Side-chain changes in a minibinder against a Nudix hydrolase domain

The target is a Nudix hydrolase domain-containing protein from Chloroflexota.

Target sequence: MRKIYDRISAGGLVYKNQNSNIHFVICFKKSTNRWHLPKGTQEINENIKNTALREVEEETGLKVSIKNFLSNLEYSFMDKNNTINKKVVFYTMEPLGGSFANHDNEFDDVIWATKEKCIELLKYENERQLVNKAYQMVKKNG

Starting minibinder: MKSILYTEEEAEEMYEFLRNGEEEKAMAILRANAPKDATDLEKKLLVEPVLMSLYEMVEKLDKQ

Co-folded model of the target and the binder:
């Protein structure tokens, strides 16, 4: 009945809405040579919302607040003889302060990007779908 | 819940491909093990999260 997960990750779609121009934060990671949405792995005794907040704040340098649950992705993969059950959770978030200059200094770049620019830069379809879903949610809420 | 089942031998092959920068070869193994009745889009959405987890495992193994 209840699912137990071996690995949990969480992240966020940080947005700002200026004159009906909605922007999201995306991060470039040199280790993968790709743009990604900010997310990371849950620490011991950390609840999922705090994982999302911590990872987003670390990777972007911003202070943020969670607005809405956005998506839950569950899947399994194999490591040696073990099945690893994984859950990835995303929230929409608003900036409260901070600066990109405060982000982790491991060759990452952090930008505000329109929906269209996010779709252009994000390689993976599942991340593009998250941006589209977040855009619609933010637009409806106003 | 959706999953892709593959063998330990296939996992080791995928780790080696990713370590060598051959992502498309690892992706091909994942797609070959996806449900046969899935559309191309459904396969893509299923395999991408798994591929990202495999990258995480490669990074972990390389840091020991």
């Amino acid at each position: 009945m209840r699912k137990i997960y071996d690995r949990i990750s969480a992240g966020g779609l940080v947005y700002k809405n200026q004159n009906s121009n909605i922007h999201f934060v995306i991060c470039f990671k040199k280790s993968t040579n790709r743009w990604h949405l900010p997310k990371g792995t849950q620490e011991i005794n950390e609840n999922i919302k705090n994982t999302a907040l911590r990872e987003v704040e670390e990777e972007t340098g911003l202070k943020v607040s969670i607005k809405n649950f956005l998506s839950n992705l569950e899947y399994s993969f194999m490591d040696k003889n073990n099945t690893i059950n994984k859950k990835v959770v995303f929230y929409t978030m608003e900036p409260l302060g901070g600066s990109f200059a405060n982000h982790d200094n491991e060759f990452d770049d952090v930008i505000w990007a329109t929906k269209e620019k996010c779709i252009e830069l994000l390689k993976y379809e599942n991340e593009r779908q998250l941006v589209n879903k977040a855009y619609q949610m933010v637009k409806k809420n106003g | 819940m959706k999953s892709i089942l593959y063998t330990e031998e296939e996992a080791e092959e995928m780790y080696e491909f990713l370590r060598n920068g051959e992502e498309e070869k690892a992706m091909a193994i994942l797609r070959a093990n996806a449900p046969k009745d899935a559309t191309d889009l459904e396969k893509k959405l299923l395999v991408e999260p798994v591929l990202m987890s495999l990258y995480e495992m490669v990074e972990k193994l390389d840091k020991q």

All structures and binding effects described here come from computational prediction rather than from measurement.

Round 1 combines E8A in the binder's first helix with L54R in its third, and the variant ranks far worse than the starting design. Glu8 originally rests against target Lys80, while Leu54 grazes target Phe77. The variant cannot be placed reliably on the target, so its contacts are unknown. A charged arginine may disturb the packing that leucine supports, but the effects of the two changes cannot be separated.

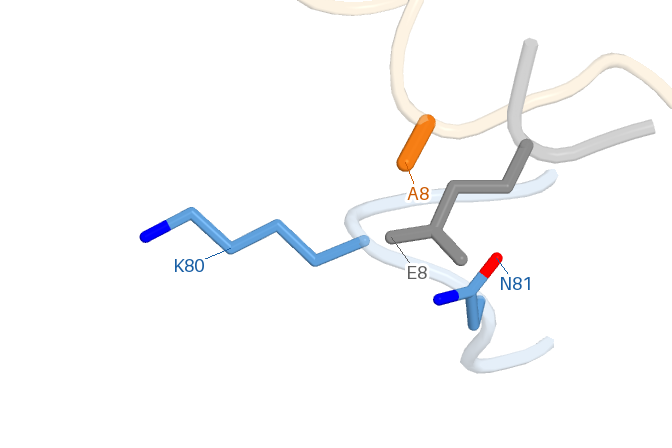
E8A beside target Lys80 and Asn81, with the old side chain in gray, the new one in orange and target residues in blue. Only one of the repeated predictions is pictured each time, with dashes for its possible hydrogen bonds; the text counts only contacts that most of the models share.

Round 2 tries E8K alone, which leaves the ranking about the same. The lysine only brushes target Lys80 and Asn81, and binder Ser3 gains a contact with target Ser76. Since the charge can be reversed at no evident cost, attraction between Glu8 and target Lys80 seems to matter little. The starting design remains the current lead.

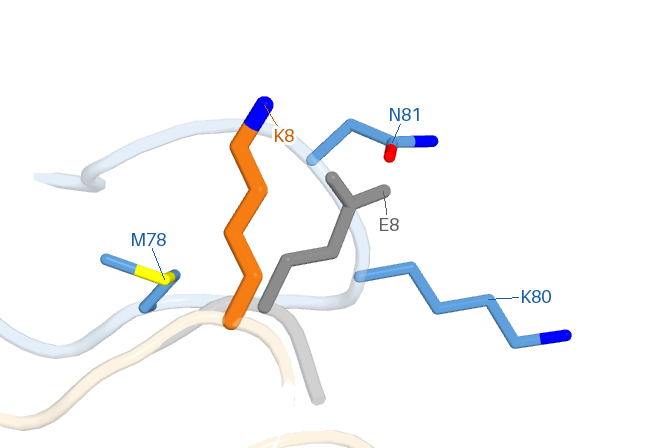
E8K near target Met78, Lys80 and Asn81.

In round 3, S53D in the third helix is expected to enhance affinity greatly. Serine hydrogen-bonds to target Tyr75 and touches target Phe77. Aspartate keeps both interactions, lies against the tyrosine as well, and forms a salt bridge with target Lys86. The likely advantage is a short side chain that still accepts a hydrogen bond while pairing with a nearby positive charge.

Elsewhere, binder Ile4 gains a backbone hydrogen bond with target Ser76, and binder Leu5 and Leu46 meet target Met78 and Tyr75, respectively. Some contacts lapse, including the hydrogen bond from binder Tyr15 to target Asp79. The S53D design becomes the current lead.

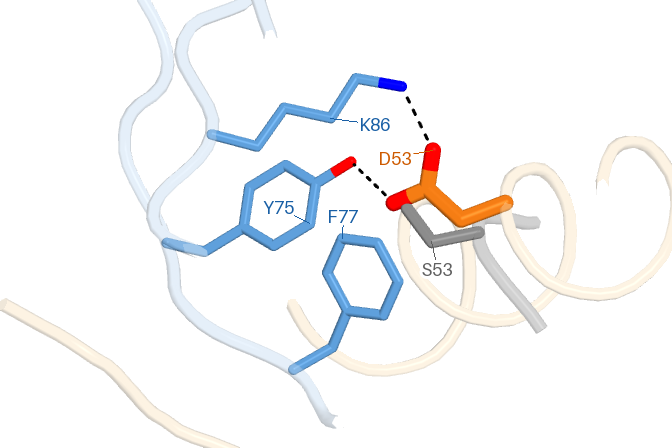
S53D with target Tyr75, Phe77 and Lys86.

Round 4 pairs E23M in the second helix with E48Y in the third and ranks far worse. In the current lead, Glu23 makes a salt bridge with target Arg34 and a hydrogen bond to target Tyr124, while Glu48 bonds to the backbone of target Glu125 and Asn126. The variant has no dependable binding geometry. Carboxylates suit both arginine and backbone amide groups, so either loss could be responsible, as could the bulk of the tyrosine.

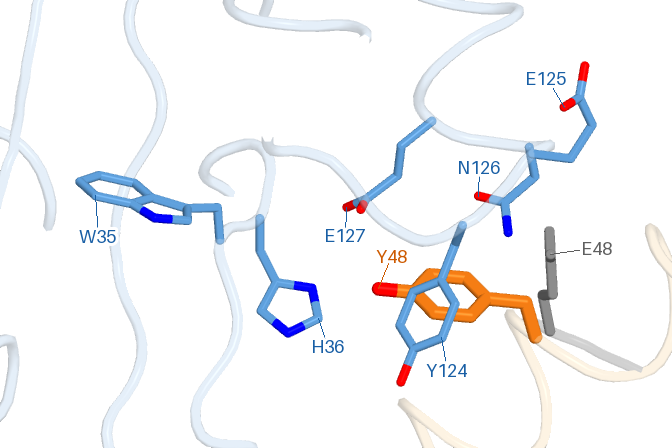
E48Y laid onto the earlier design's pose, with target Trp35, His36 and Tyr124 through Glu127.

Round 5 makes L45K in the third helix, and predicted affinity falls sharply. Leu45 lies across target Glu125, Asn126 and Gln129. Lysine retains only Asn126, to which it adds a hydrogen bond through its backbone. Even polar residues offer carbon atoms to pack against, and the branched leucine appears to cover them better. No salt bridge to target Glu125 forms in compensation.

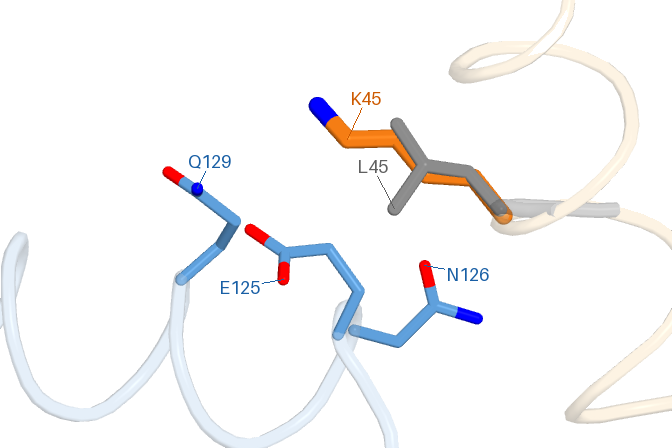
L45K facing target Glu125, Asn126 and Gln129.

With Y6M in the N-terminal loop and K63Y in the third helix, round 6 ranks far worse. Tyr6 leans on target Met78 and hydrogen-bonds to its backbone, whereas methionine hardly reaches it. New hydrogen bonds appear elsewhere, but binder Asp53 loses its packing against target Tyr75 and Phe77. Position 63 has no lasting target partner in either form, which makes Y6M the likelier cause without proving it.

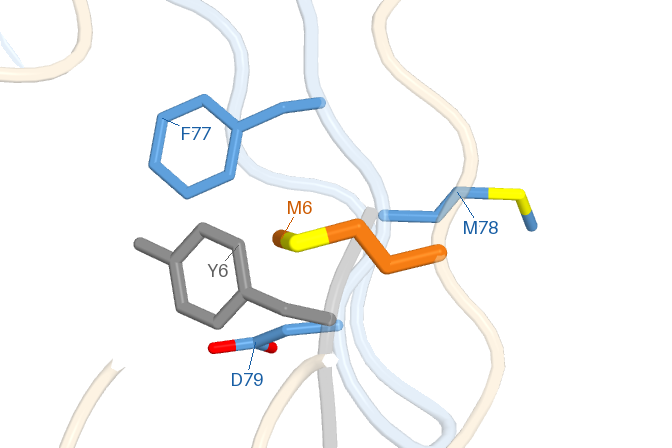
Y6M beside target Phe77, Met78 and Asp79.

Round 7 introduces M1L at the N-terminus together with D53W, a pair expected to reduce affinity greatly. Met1 ordinarily touches target Glu74, Tyr75 and Asn85, but no trustworthy arrangement emerges for the variant. Tryptophan removes the charge that pairs with target Lys86 and brings a large ring to a site where small residues fit. That is a plausible explanation, although D53W is not tested alone.

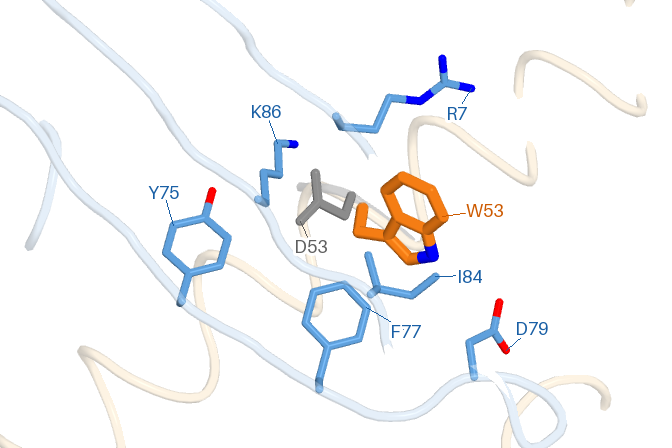
D53W among target Arg7, Tyr75, Phe77, Asp79, Ile84 and Lys86.

In round 8, L41I in the third helix makes no appreciable difference to the ranking. Leucine has only glancing contact with target Glu125 and Gln129, and isoleucine skims Glu125 alone. Moving a branch point at the rim of the interface apparently alters little, and Leu41 stays.

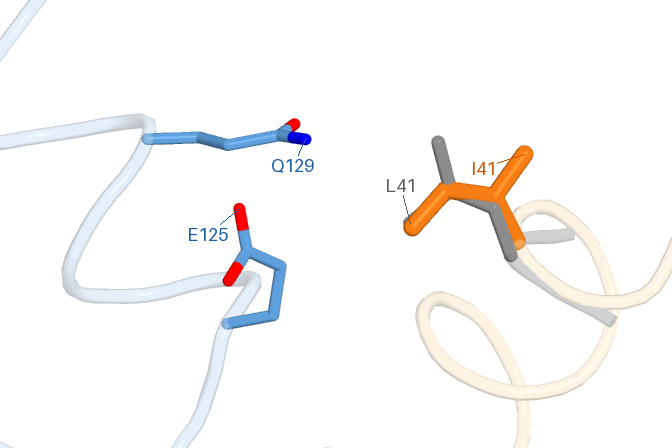
L41I near target Glu125 and Gln129.

Round 9 joins L5N in the N-terminal loop to P49M in the third helix, and the result ranks level with the current lead. Asparagine maintains the contact that Leu5 has with target Met78. Methionine keeps the proline's neighbors, target Leu73 and Tyr75, and extends to target Val88 and Asn126. The broader contact yields no net benefit, either because both changes are neutral or because they offset each other. Neither is kept.

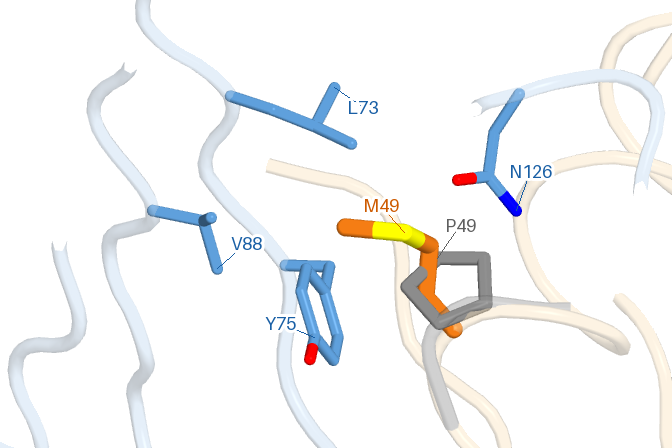
P49M with target Leu73, Tyr75, Val88 and Asn126.

Round 10 tests M1E with the third-helix change E59D, leaving predicted affinity essentially unchanged. Glu1 gives up the methionine's contacts with target Glu74, Tyr75 and Asn85, though binder Lys2 now touches that tyrosine. Shortening Glu59 ends a close approach to the like charge of target Glu106. Lost packing may balance relieved repulsion, or both may be minor. The current lead stands.

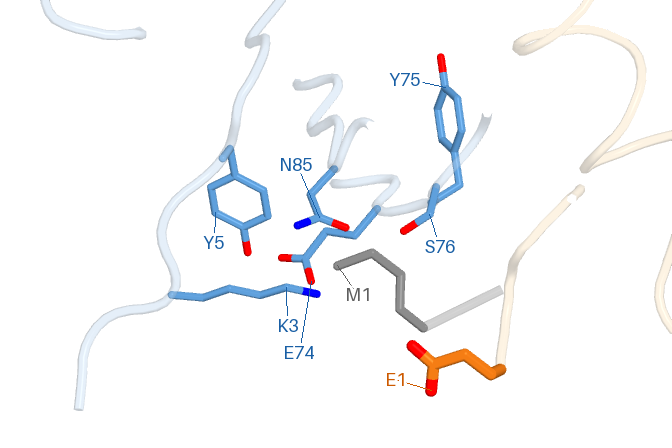
M1E near target Lys3, Tyr5, Glu74, Tyr75, Ser76 and Asn85.

L46R, the third-helix change of round 11, ranks worse. Leu46 sits against target Tyr75, while arginine finds no stable partner. The backbone bond between binder Ile4 and target Ser76 also disappears, and a new salt bridge from binder Glu59 to target Lys29 does not rescue the design. Nonpolar cover for the tyrosine ring seems useful here, perhaps also helping to seat the N-terminal loop.

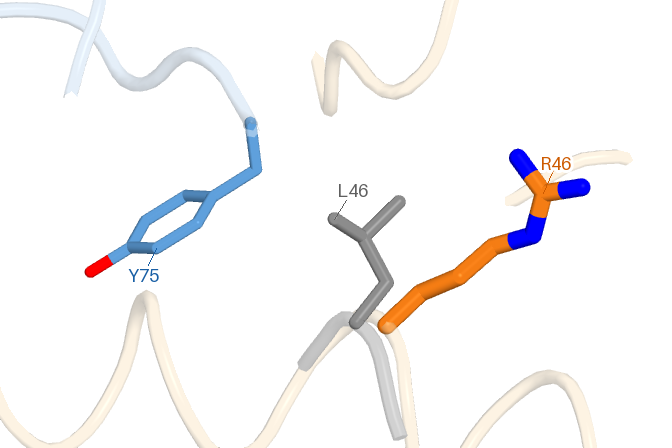
L46R beside target Tyr75.

Round 12 alters that loop with K2E and I4Y, and a large reduction in affinity is predicted. Both original residues form backbone hydrogen bonds with target Ser76. Tyr4 preserves this pairing, but Glu2 loses it, and binder Leu46 and Met52 part from target Tyr75 and His36, respectively. Side chains can influence whether a backbone lines up with its partner, though which change disturbs it here is unresolved.

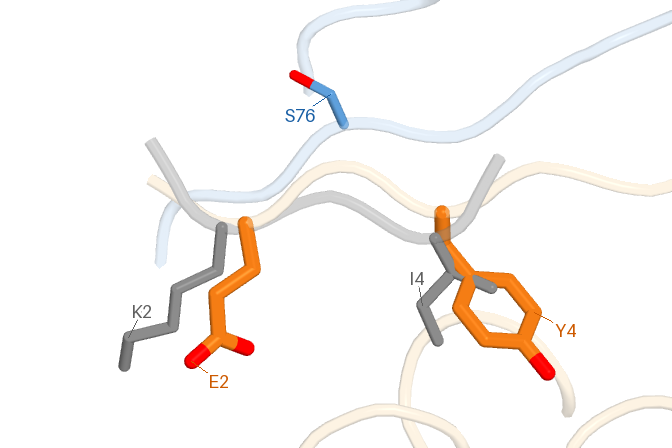
K2E and I4Y alongside target Ser76.

Round 13 places L5K in the same loop, and the design ranks worse. Close contact with target Met78 fades to a light touch, and binder Leu46 again leaves target Tyr75. Asparagine keeps the Met78 contact in round 9, albeit alongside another change, so the difficulty may be lysine's charge or length rather than polarity as such.

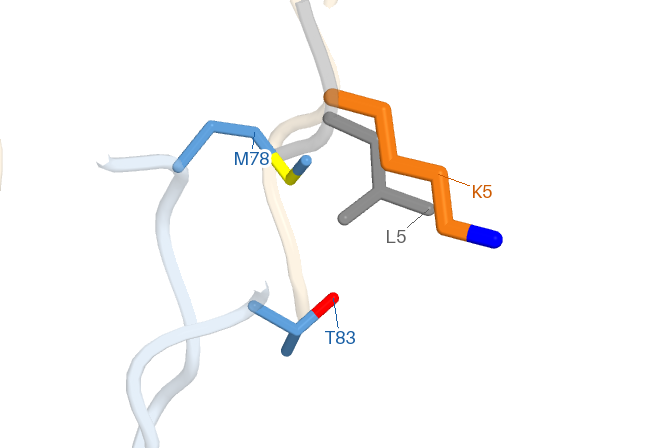
L5K near target Met78 and Thr83.

In round 14, P49A is expected to enhance affinity. Alanine stays against target Tyr75 but no longer reaches target Leu73. Binder Glu23 gains a salt bridge with target Lys123, while binder Glu48 loses its bond to the side chain of target Asn126. These contacts do not clearly explain the gain. Alanine suits a helix better than proline, but so does the methionine of round 9, so small size may also count. P49A is carried into the current lead.

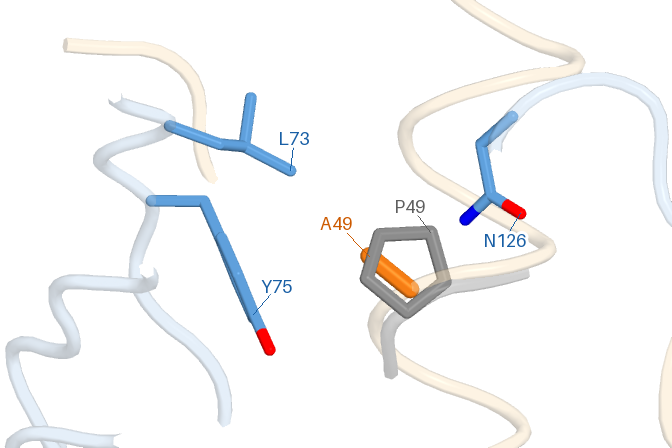
P49A with target Leu73, Tyr75 and Asn126.

Round 15 brings K2L and S3A to the N-terminal loop and ranks better. Leu2 makes the same backbone bond with target Ser76 as lysine does, and Ala3 takes over the serine's contact with that residue. Binder Met1 shifts from target Lys3 to target Asn85. With so little altered, the cause is uncertain, though less polar side chains may help the loop settle. Both changes are retained.

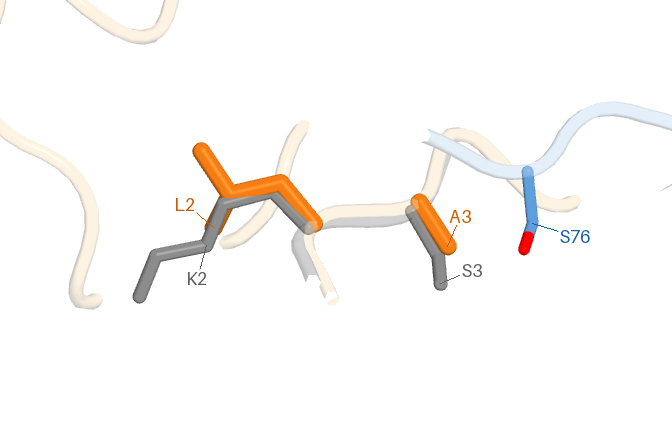
K2L and S3A alongside target Ser76.

Round 16 combines A11Q in the first helix with K60E in the third, and predicted affinity rises. Neither old residue engages the target consistently in the current lead. Gln11 now hydrogen-bonds to target Asp79 and the backbone of target Lys80. Glu60 forms a salt bridge with target Arg7, and binder Glu56 turns from target Lys86 to the same arginine.

In the starting design, Lys60 lies close to the like charge of target Arg7, so an acid makes chemical sense there. Either the longer polar reach at position 11 or the charge reversal could supply the benefit, and both enter the current lead.

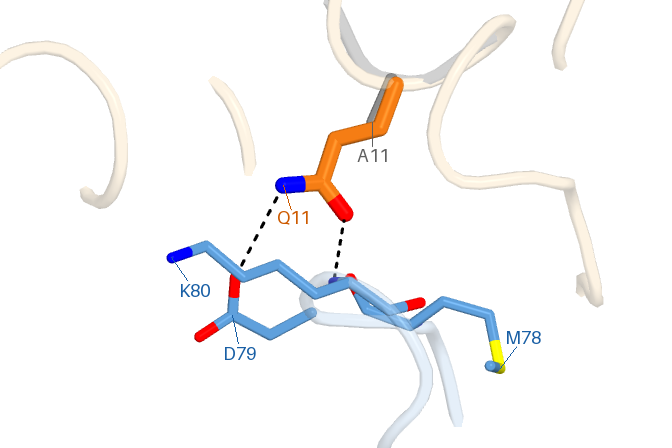
A11Q beside target Met78, Asp79 and Lys80.

Round 17 tries L45N, which ranks about the same and is not adopted. Asparagine gives up the leucine's contact with target Glu125, stays against target Asn126 and hydrogen-bonds to target Gln129. Set beside L45K, this suggests that position 45 need not be hydrophobic. A compact, neutral residue that still engages target Gln129 may be enough.

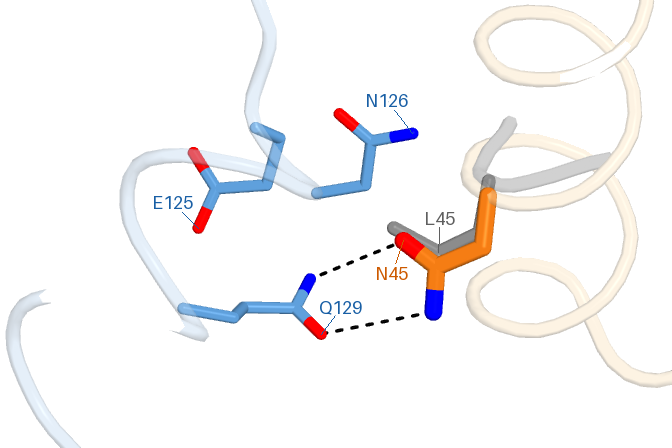
L45N facing target Glu125, Asn126 and Gln129.

The changes of round 18, I4L and L46S, are together expected to reduce affinity. Leu4 preserves the backbone bond with target Ser76, although binder Ala3 loses its contact there. The small, polar Ser46 falls short of target Tyr75. The parallel with L46R points to the loss of Leu46, but a contribution from I4L cannot be excluded.

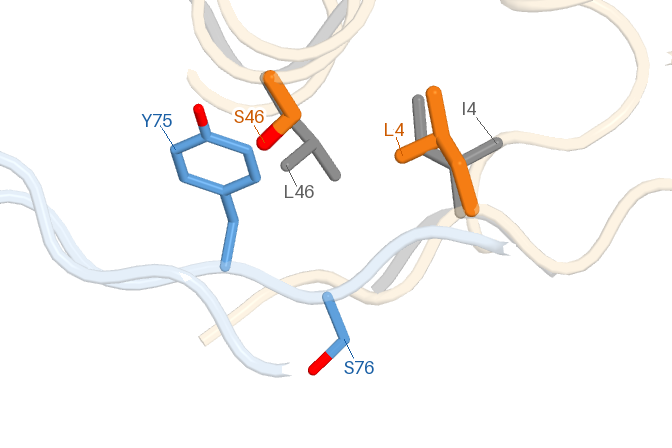
I4L and L46S with target Tyr75 and Ser76.

Round 19 makes Y6W, and the variant ranks worse. Tryptophan spreads over target Phe77 and Met78 but lacks the tyrosine's hydrogen bond to the Met78 backbone. Methionine loses the same bond in round 6, which suggests that this polar anchor is worth more than additional nonpolar surface.

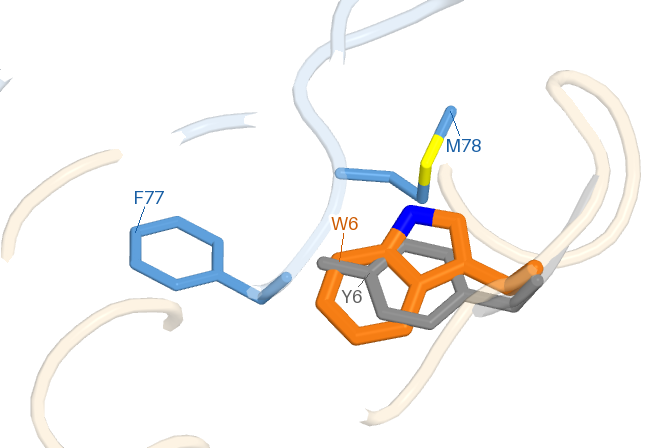
Y6W beside target Phe77 and Met78.

The best design overall is that of round 16, carrying K2L, S3A, A11Q, P49A, S53D and K60E. It ranks far better than the starting design, and its interface is predicted with confidence.

Final minibinder: MLAILYTEEEQEEMYEFLRNGEEEKAMAILRANAPKDATDLEKKLLVEAVLMDLYEMVEELDKQ

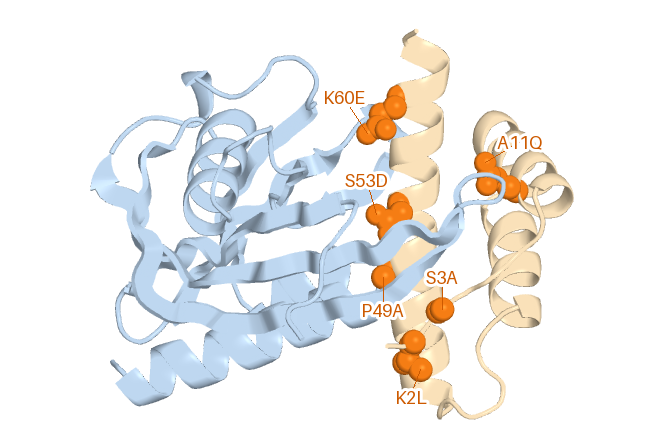
The final complex, with the target in pale blue, the binder in pale orange and side chains that differ from the start as orange spheres.

Against this target, the predictions favor a binder whose third helix covers target Tyr75 and Phe77. On that helix they prefer a nonpolar leucine at 46, alanine over proline at 49, and a neutral leucine or asparagine at 45. Aspartate at 53, linking target Tyr75 and Lys86, gives the largest gain. Alongside the helix, binder positions 2 and 4 pair through their backbones with target Ser76, while binder Leu5 and Tyr6 hold target Met78. Leu2 and Ala3 are favored as a pair.

Around this center, the favored design matches polar groups to specific partners: binder Glu23 to target Arg34, binder Glu48 to the backbone of target Glu125 and Asn126, binder Glu56 and Glu60 to target Arg7, and binder Gln11 to target Asp79. Support for these comes from modelled contacts and paired changes, so their individual worth is less certain. Binder positions 1, 8, 41 and 59 appear more forgiving.

The predictions disfavor lysine at binder positions 5 and 45, arginine at 46 and loss of the Tyr6 hydrogen bond. Paired changes also caution against bulky aromatics at 48 or 53, arginine at 54, serine at 46, and K2E with I4Y. A larger side chain that simply touches more of the target brings no assured gain in predicted affinity.